User: The target is translation initiation factor 2 subunit beta: MSEDYEKLLDRALEQVPKAVLESSRFQIPEAEVAIVGNRTILRNFRSIASALNREPEHLIKYLLRELGVAGNIEGTQAVFQGKFLNTAVDERIRRYVEEFVLCRECGKPDTRLERRERFYILRCEACGARASMRSV

The starting antibody Fv, numbered sequentially along its heavy (H:) and light (L:) chains, is: VH: QVQLRESGPGLVKPSQTLSLTCTVSGDSVSKGGRNWNWIRQRPGRGLEWIGYILSSGTTKYNPSLRSRIAISLETAKNQLSLRLSSVSAADTAIYYCARQRNKFVGLIRVSFFDFWGQGTLVTVSS VL: DIQMTQSPSSLSASVGDRVTITCRASHNINIFLNWYQQKPGKAPKLLIYAASTLQSGVPSRFSGSGSRTDFTLTISSLQPEDFAAYYCQQSDGLPYTFGQGTRLEIK

Modelled complex:
Amino acid sequence: MSEDYEKLLDRALEQVPKAVLESSRFQIPEAEVAIVGNRTILRNFRSIASALNREPEHLIKYLLRELGVAGNIEGTQAVFQGKFLNTAVDERIRRYVEEFVLCRECGKPDTRLERRERFYILRCEACGARASMRSV
Amino acid sequence: QVQLRESGPGLVKPSQTLSLTCTVSGDSVSKGGRNWNWIRQRPGRGLEWIGYILSSGTTKYNPSLRSRIAISLETAKNQLSLRLSSVSAADTAIYYCARQRNKFVGLIRVSFFDFWGQGTLVTVSS
Amino acid sequence: DIQMTQSPSSLSASVGDRVTITCRASHNINIFLNWYQQKPGKAPKLLIYAASTLQSGVPSRFSGSGSRTDFTLTISSLQPEDFAAYYCQQSDGLPYTFGQGTRLEIK
């Protein structure tokens, strides 16, 4: 019983805010891809969208346009009507991050997109910068 | 071609404020995507990061010096500045400004100092 | 703070030699490690970033390797202009920190 308390305490200490140990590390999750017939399944699609703090619908619209294919979200996965290696998918996600996720001022990924009538606003939660963005 | 050049007094008395300016040519301190850094090198020692400033005015400072540092931009002159207060002999060093870039290598976001000024020696002595 | 330890502190070598300089981080810094060259009276110059990516304009005789905590800068065939001080630098966390330097001298 006291063993469970110590394990809970250890997990709490592991979650000490990164502000105490400031890190500049950023990595895009690797695409986990399976090719089934003439389709590509991005198995960790929602996990990627979550890591980037982006709506899955915004991300998939970008990926479909950049890959030049039809597709949709199925549960936690994205399905593309075409054959793509994980490296091709990774490259497009990297471009998405550069265009729609990274702050133009401080370069940090702690951003959100705010919808306007005909465009988006990229708002940085780290430095407060704002930039207008094209629609996908 | 990007060039950075430090300027300021070479001699500062103890307890006073060290003030330096870095003039940038071939790039703009008002453009995003760059971190503008101050780094110093004490005689016979390694390099020590002081802090950086972004075009937004956001700063980050080395905790060991944080209470004494102020970094600012003068965008009209395309300059950044360093003020280091309450100096002692331990602050005698060559002071560099440096441009930091951030790029993807694969899926990993990396940072490095791609251009440095020539450095300016500041001596703290009575 | 992440401490960076270079080895050796100084090294004597001849033109044409293969030289290896090592850098150890006190924490796992993944590939967030850069190498700089500094000649006397000159600014540091970026050689390698992300442990192994060669900066544009840097001769191919320079190479870097390693990850996590142990990193190596290699010069495959020394040239006269390579006699300088060399510094590793971690960019994984703030404050950014540098190794104490390695002076490469003419034998």

Advisor: All structures and binding changes discussed here are computed predictions, not laboratory measurements.

User: The first trial makes two replacements in CDR-H1, H:G32S and H:R34Y. H:G32 grazes target R104 and E105, and H:R34 grazes E105. What happens?

Advisor: The pair ranks far lower than the starting design, which remains the incumbent. H:S32 lies against both target residues and hydrogen-bonds to the R104 backbone, but H:Y34 finds no lasting contact. The pose shifts and H:G33 loses its backbone hydrogen bond to E105, so the new contacts probably cost the loop its alignment.

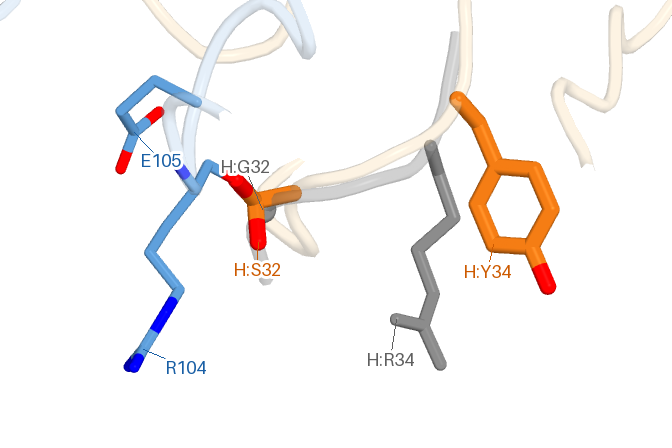
H:G32S and H:R34Y beside target R104 and E105, with old side chains gray, new ones orange and target residues blue. Each close-up shows one of several predicted models, with close polar atoms joined by dashes; the description keeps to bonds found in a majority of the models.

User: What about L:D92N with L:L94Y, in CDR-L3? L:D92 hydrogen-bonds to target S24 and forms a salt bridge with R25. L:L94 rests on E22 and bonds to it backbone to backbone.

Advisor: The calculation strongly disfavors them and cannot place the antibody reliably. Asparagine resembles aspartate in shape but lacks the charge that pairs with R25. That may matter, though the tyrosine could also contribute.

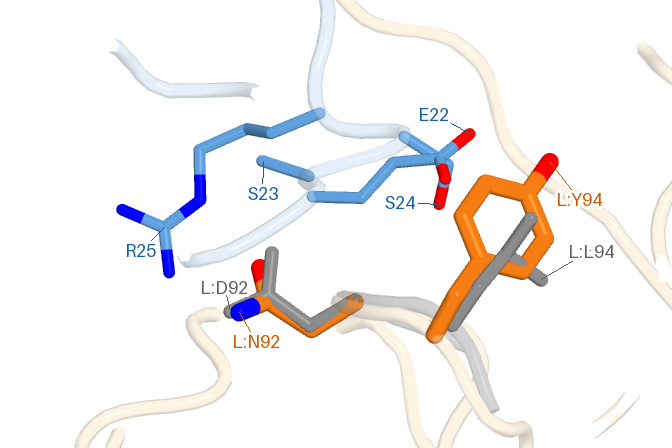
L:D92N and L:L94Y, overlaid on the earlier pose, near target E22 to R25.

User: Suppose that charge is kept with L:D92E, alongside H:K60Q. In CDR-H2, H:K60 forms a salt bridge with target E22.

Advisor: This is predicted to impair binding severely, and no dependable pose emerges. Glutamate reaches one carbon further than aspartate and may fit poorly beside S24 and R25. Glutamine also gives up a charge pair, and this trial cannot separate the two effects.

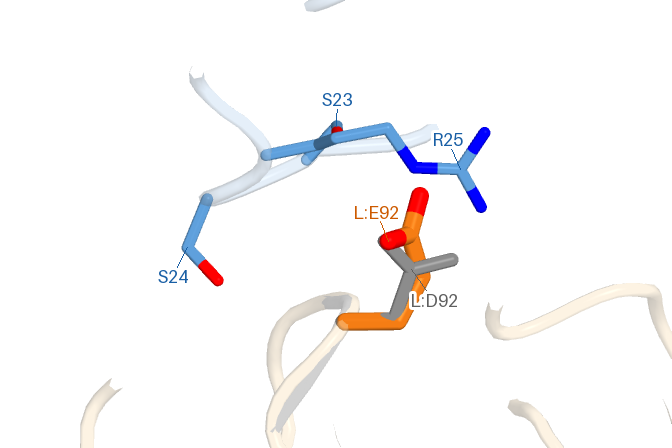
L:D92E, overlaid on the earlier pose, near target S23, S24 and R25.

User: How do H:S55T and H:I108L fare? H:S55, in CDR-H2, hydrogen-bonds to target E105, while H:I108, in CDR-H3, leans on Q27.

Advisor: They rank far lower, with the binding geometry left uncertain. Threonine keeps the hydroxyl but adds a methyl group, and leucine moves a branch outward. Both are conservative, so one of these sites may be sensitive to shape.

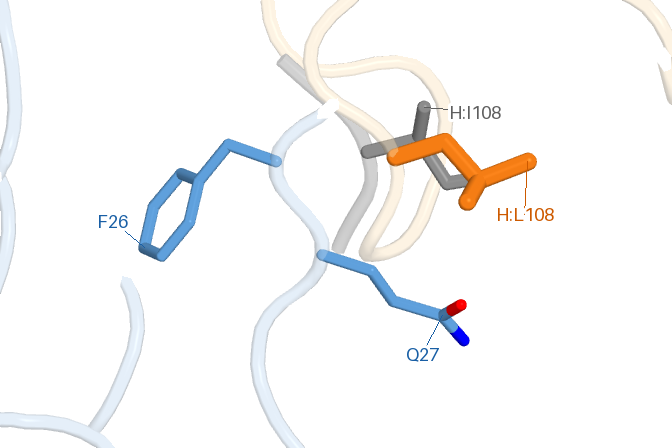
H:I108L beside target F26 and Q27.

User: Next is L:F32G with L:L94Y. The ring of L:F32, in CDR-L1, lies against target R25, and L:L94 sits on E22.

Advisor: The combination is expected to hurt badly. L:Y94 keeps the backbone bond to E22 and touches both E22 and S24, and L:H27 gains contact with target L21. L:G32, however, makes no lasting contact. Removing the flat surface that supports R25 is a plausible cause, although the tyrosine is not cleared.

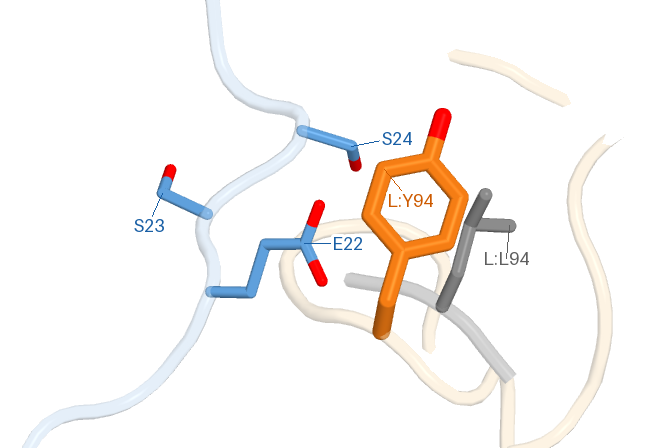
L:L94Y beside target E22, S23 and S24.

User: What do H:S56K and H:T58R do in CDR-H2? H:S56 only brushes target E105 and C127, and H:T58 brushes C127.

Advisor: The ranking is essentially unchanged, so the incumbent stays. H:K56 settles against E105 without a salt bridge, and H:R58 just skims A126 and C127. These positions seem peripheral enough to accept long, charged side chains while gaining little from them.

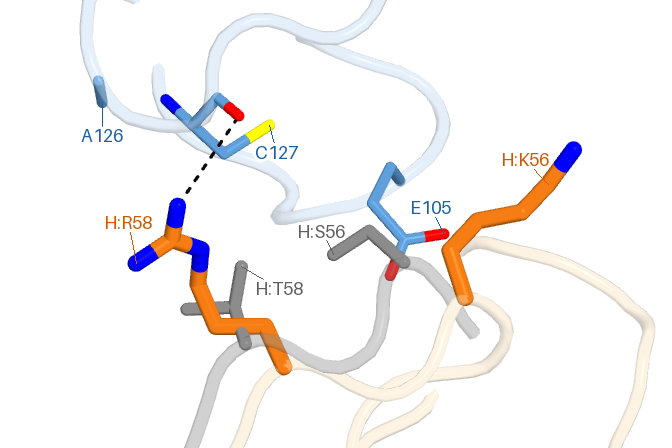
H:S56K and H:T58R near target E105, A126 and C127.

User: And H:L54M with H:S55F, in the same loop? H:L54 rests on target C106, and H:S55 has its hydrogen bond to E105.

Advisor: They are predicted to destabilize the complex greatly, and the placement is unreliable. Phenylalanine puts a large nonpolar ring where a small hydroxyl meets an acidic residue, which looks unsuitable. The flexible methionine may share responsibility.

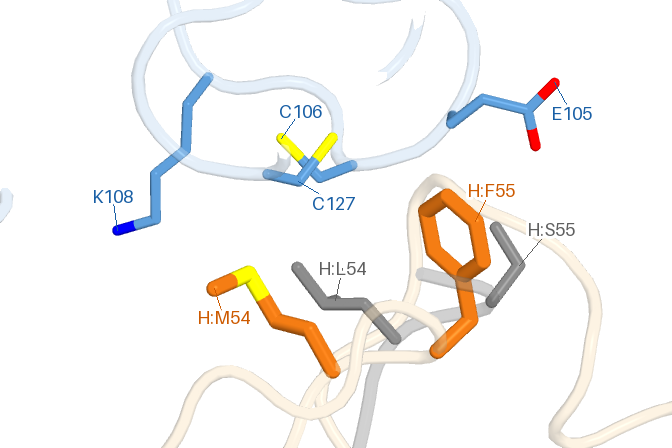
H:L54M and H:S55F near target E105, C106, K108 and C127.

User: Now take H:L107V and H:I108Y in CDR-H3. H:L107 bonds backbone to backbone with target I28 and nestles against I28, E30 and D90. H:I108 contacts Q27.

Advisor: This variant ranks far below the incumbent and yields no trustworthy pose. Valine may be too short to fill the leucine's place, or tyrosine too bulky beside Q27. Either could disturb the backbone pairing.

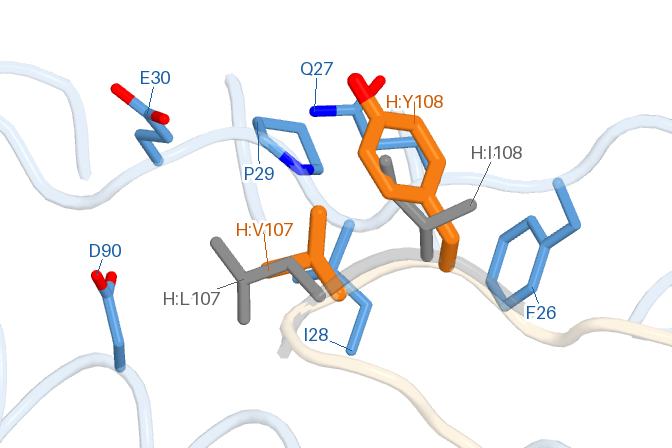
H:L107V and H:I108Y, overlaid on the earlier pose, near target F26 to E30 and D90.

User: Does a larger residue suit that site by I28? The trial combines H:L107F with H:S55T, again changing the serine that bonds to E105.

Advisor: The pair is heavily disfavored by the calculation, with no clear docking position. A rigid ring may not fit where leucine does. But H:S55T now appears in two poor variants, so the phenylalanine cannot be singled out.

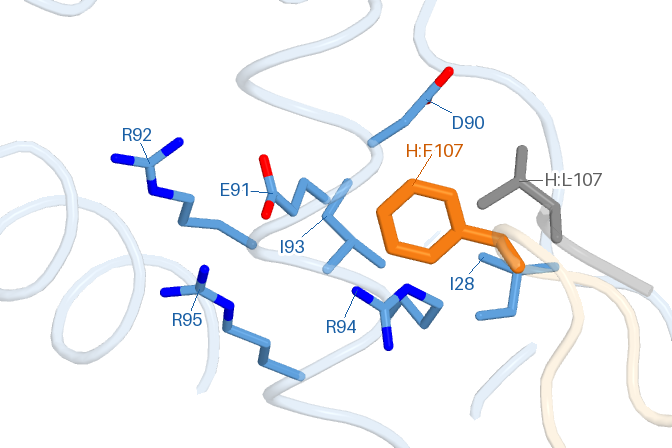
H:L107F, overlaid on the earlier pose, near target I28 and D90 to R95.

User: What of H:L107R with H:I108F? The leucine touches acidic E30 and D90 as well as I28, and the isoleucine touches Q27.

Advisor: A large drop in binding is predicted. The pose is too uncertain to show whether arginine reaches either acid. Nearby negative charge need not favor a positive residue if the site mainly needs compact nonpolar packing, and the neighboring ring may add crowding.

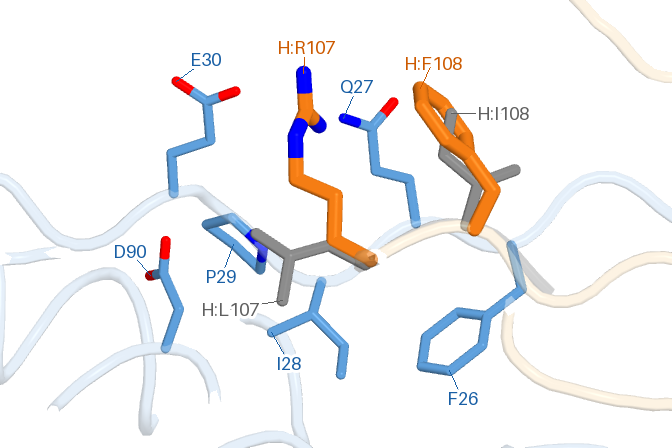
H:L107R and H:I108F, overlaid on the earlier pose, near target F26 to E30 and D90.

User: Then comes H:L107N with H:R109K. Besides the leucine on I28, this changes H:R109, which bonds backbone to backbone with target F26 and lies against F26 and L102.

Advisor: These rank much lower too, without a settled pose. Asparagine brings a polar amide to I28, and lysine lacks arginine's flat end. Both could pack less well on this hydrophobic surface.

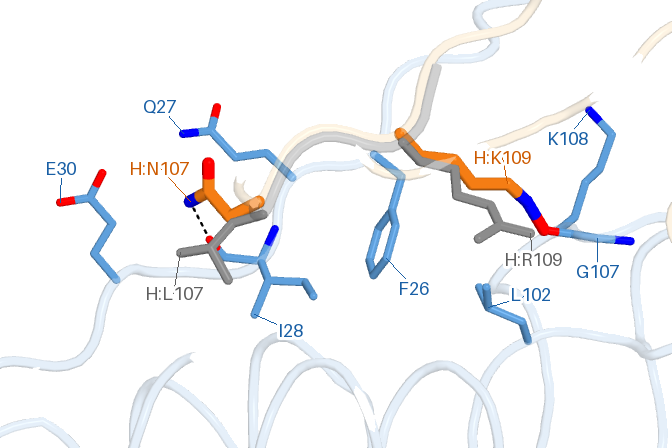
H:L107N and H:R109K near target F26, I28 and L102.

User: How about H:L54I and H:R109Y? The leucine contacts target C106, and the arginine covers F26 and L102.

Advisor: They are predicted to improve binding, and this design becomes the incumbent. H:I54 touches C127 as well as C106. H:Y109 keeps the backbone bond and the packing, and adds a hydrogen bond to the target's G107 backbone. Tyrosine seems well suited, offering a ring for the hydrophobic patch and a hydroxyl for its rim, though the isoleucine may also help.

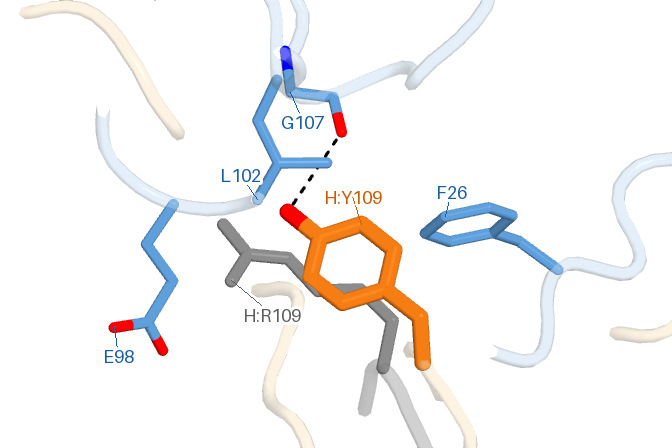
H:R109Y among target F26, E98, L102 and G107.

User: On that design, what do H:F104H and H:G106R do in CDR-H3? H:F104 sits among target F26, I28, R94, V97 and E98, while H:G106 grazes R94.

Advisor: They are expected to hurt considerably, and the antibody has no reliable placement. Histidine is smaller and more polar than the ring this pocket holds. Arginine could restrict the loop and bring positive charge near R94. Either might account for the result.

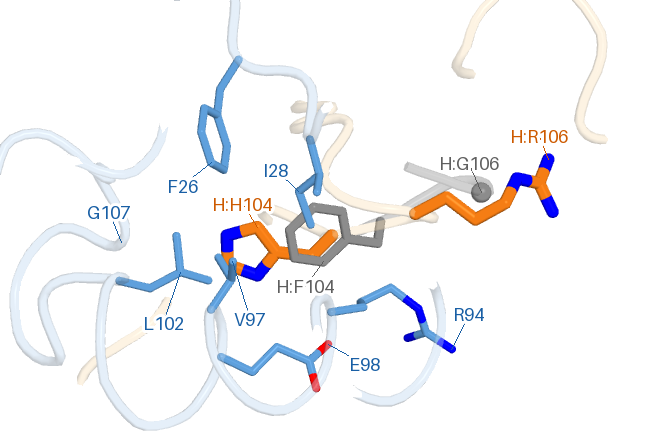
H:F104H and H:G106R, overlaid on the earlier pose, near target F26, I28, R94, V97 and E98.

User: Consider H:N102R in CDR-H3 and L:G93V in CDR-L3. H:N102 brushes target C106, and L:G93 skims E22, S23 and S24.

Advisor: The calculation favors this pair, so both replacements join the incumbent. H:R102 hydrogen-bonds to the C106 backbone, despite approaching the similarly charged target K108. L:V93 only grazes K18 and E22. The arginine's reach offers the more visible explanation, but valine might contribute by stiffening its loop.

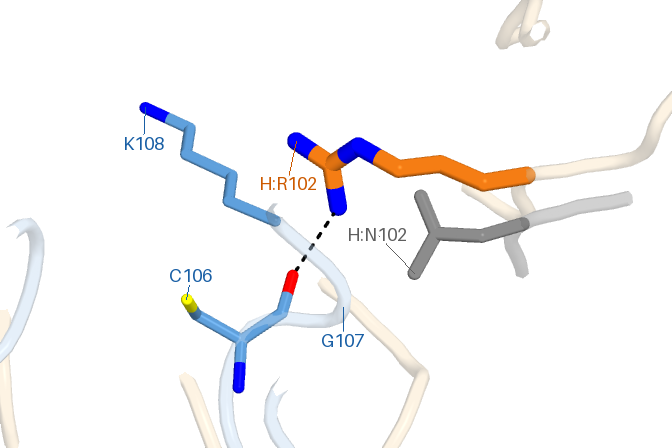
H:N102R near target C106, G107 and K108.

User: What happens with H:K31R and H:K60Q? H:K31, in CDR-H1, has no lasting target contact, and H:K60 still pairs with E22.

Advisor: The design ranks about level with the incumbent, and neither replacement is kept. Neither new residue holds on to the target, so the E22 salt bridge seems dispensable here. That casts more suspicion on L:D92E in the earlier pairing, although the background has since changed.

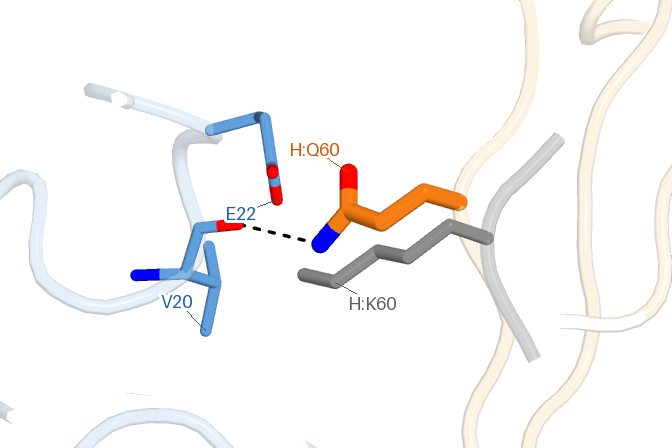
H:K60Q near target V20 and E22.

User: And H:Y109Q with L:D92S? The tyrosine covers target F26, L102 and G107, with backbone bonds to F26 and G107. The aspartate bonds to S24 and pairs with R25.

Advisor: These are predicted to destabilize the complex sharply. H:Q109 retains its F26 contacts but loses L102 and G107, although H:F104 picks up L102. L:S92 keeps one backbone bond to S24, and a hydrogen bond to R25 replaces the salt bridge. Reduced packing and the missing charge pair may both contribute.

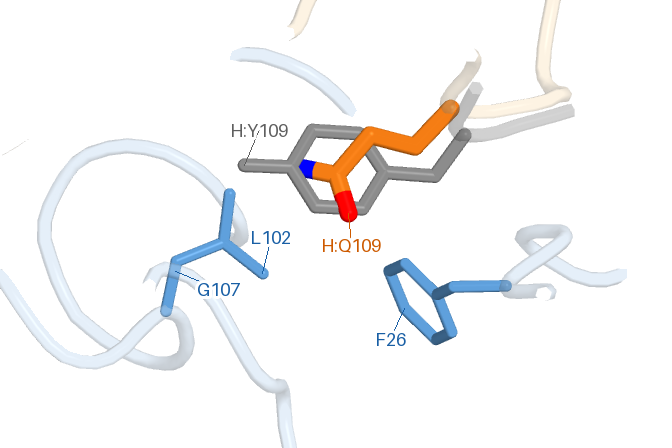
H:Y109Q beside target F26, L102 and G107.

User: What about L:N30P and L:F32E in CDR-L1? L:N30 lightly touches target R25, while L:F32 lies against it.

Advisor: The pair ranks lower and is not kept. L:P30 now rests on R25, but L:E32 hardly reaches it and forms no salt bridge. As with glycine at this position, losing the aromatic surface may be the cost, though proline could also strain the loop.

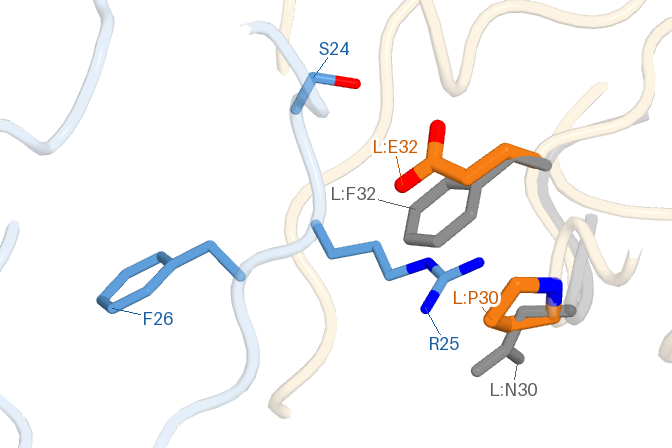
L:N30P and L:F32E near target S24, R25 and F26.

User: Which design is best overall?

Advisor: The incumbent carrying H:L54I, H:R109Y, H:N102R and L:G93V ranks far higher than the start, and its predicted interface is confident. Its sequence is: VH: QVQLRESGPGLVKPSQTLSLTCTVSGDSVSKGGRNWNWIRQRPGRGLEWIGYIISSGTTKYNPSLRSRIAISLETAKNQLSLRLSSVSAADTAIYYCARQRRKFVGLIYVSFFDFWGQGTLVTVSS VL: DIQMTQSPSSLSASVGDRVTITCRASHNINIFLNWYQQKPGKAPKLLIYAASTLQSGVPSRFSGSGSRTDFTLTISSLQPEDFAAYYCQQSDVLPYTFGQGTRLEIK

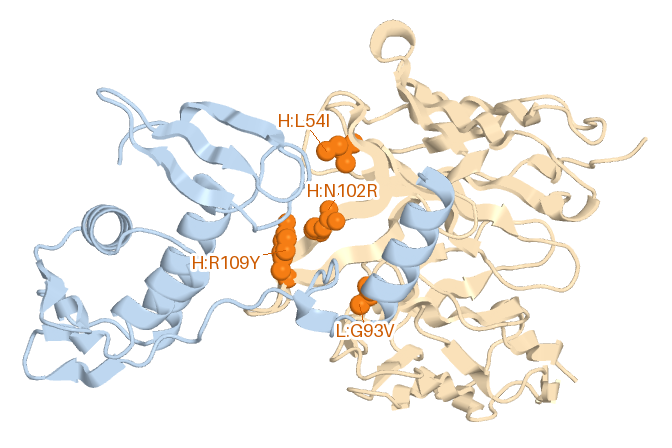
The final complex, with the target pale blue, the binder pale orange and side chains that differ from the start as orange spheres.

User: What does this target want from a binder?

Advisor: The predictions favor backbone pairing supported by well-fitted side chains, though paired replacements leave individual preferences as inferences. CDR-H3 pairs with target F26 and I28. It appears to want phenylalanine at H:104, branched nonpolar residues like the original H:L107 and H:I108, and tyrosine at H:109 to cover L102 and reach G107.

Around target R104 to C106, the favored arrangement has H:G33 bonding through its backbone, a small hydroxyl at H:55, isoleucine at H:54 and a long hydrogen-bond donor at H:102. Around S24 and R25, it has backbone bonds from L:N28 and L:S91, a short acid at L:92 and an aromatic ring at L:32.

H:31, H:56, H:58 and H:60 look tolerant. The predictions argue against changing the glycine and arginine flanking H:G33, resizing the snug CDR-H3 residues at H:107 and H:108, or trading hydrophobic packing for a charge merely because an opposite charge lies nearby.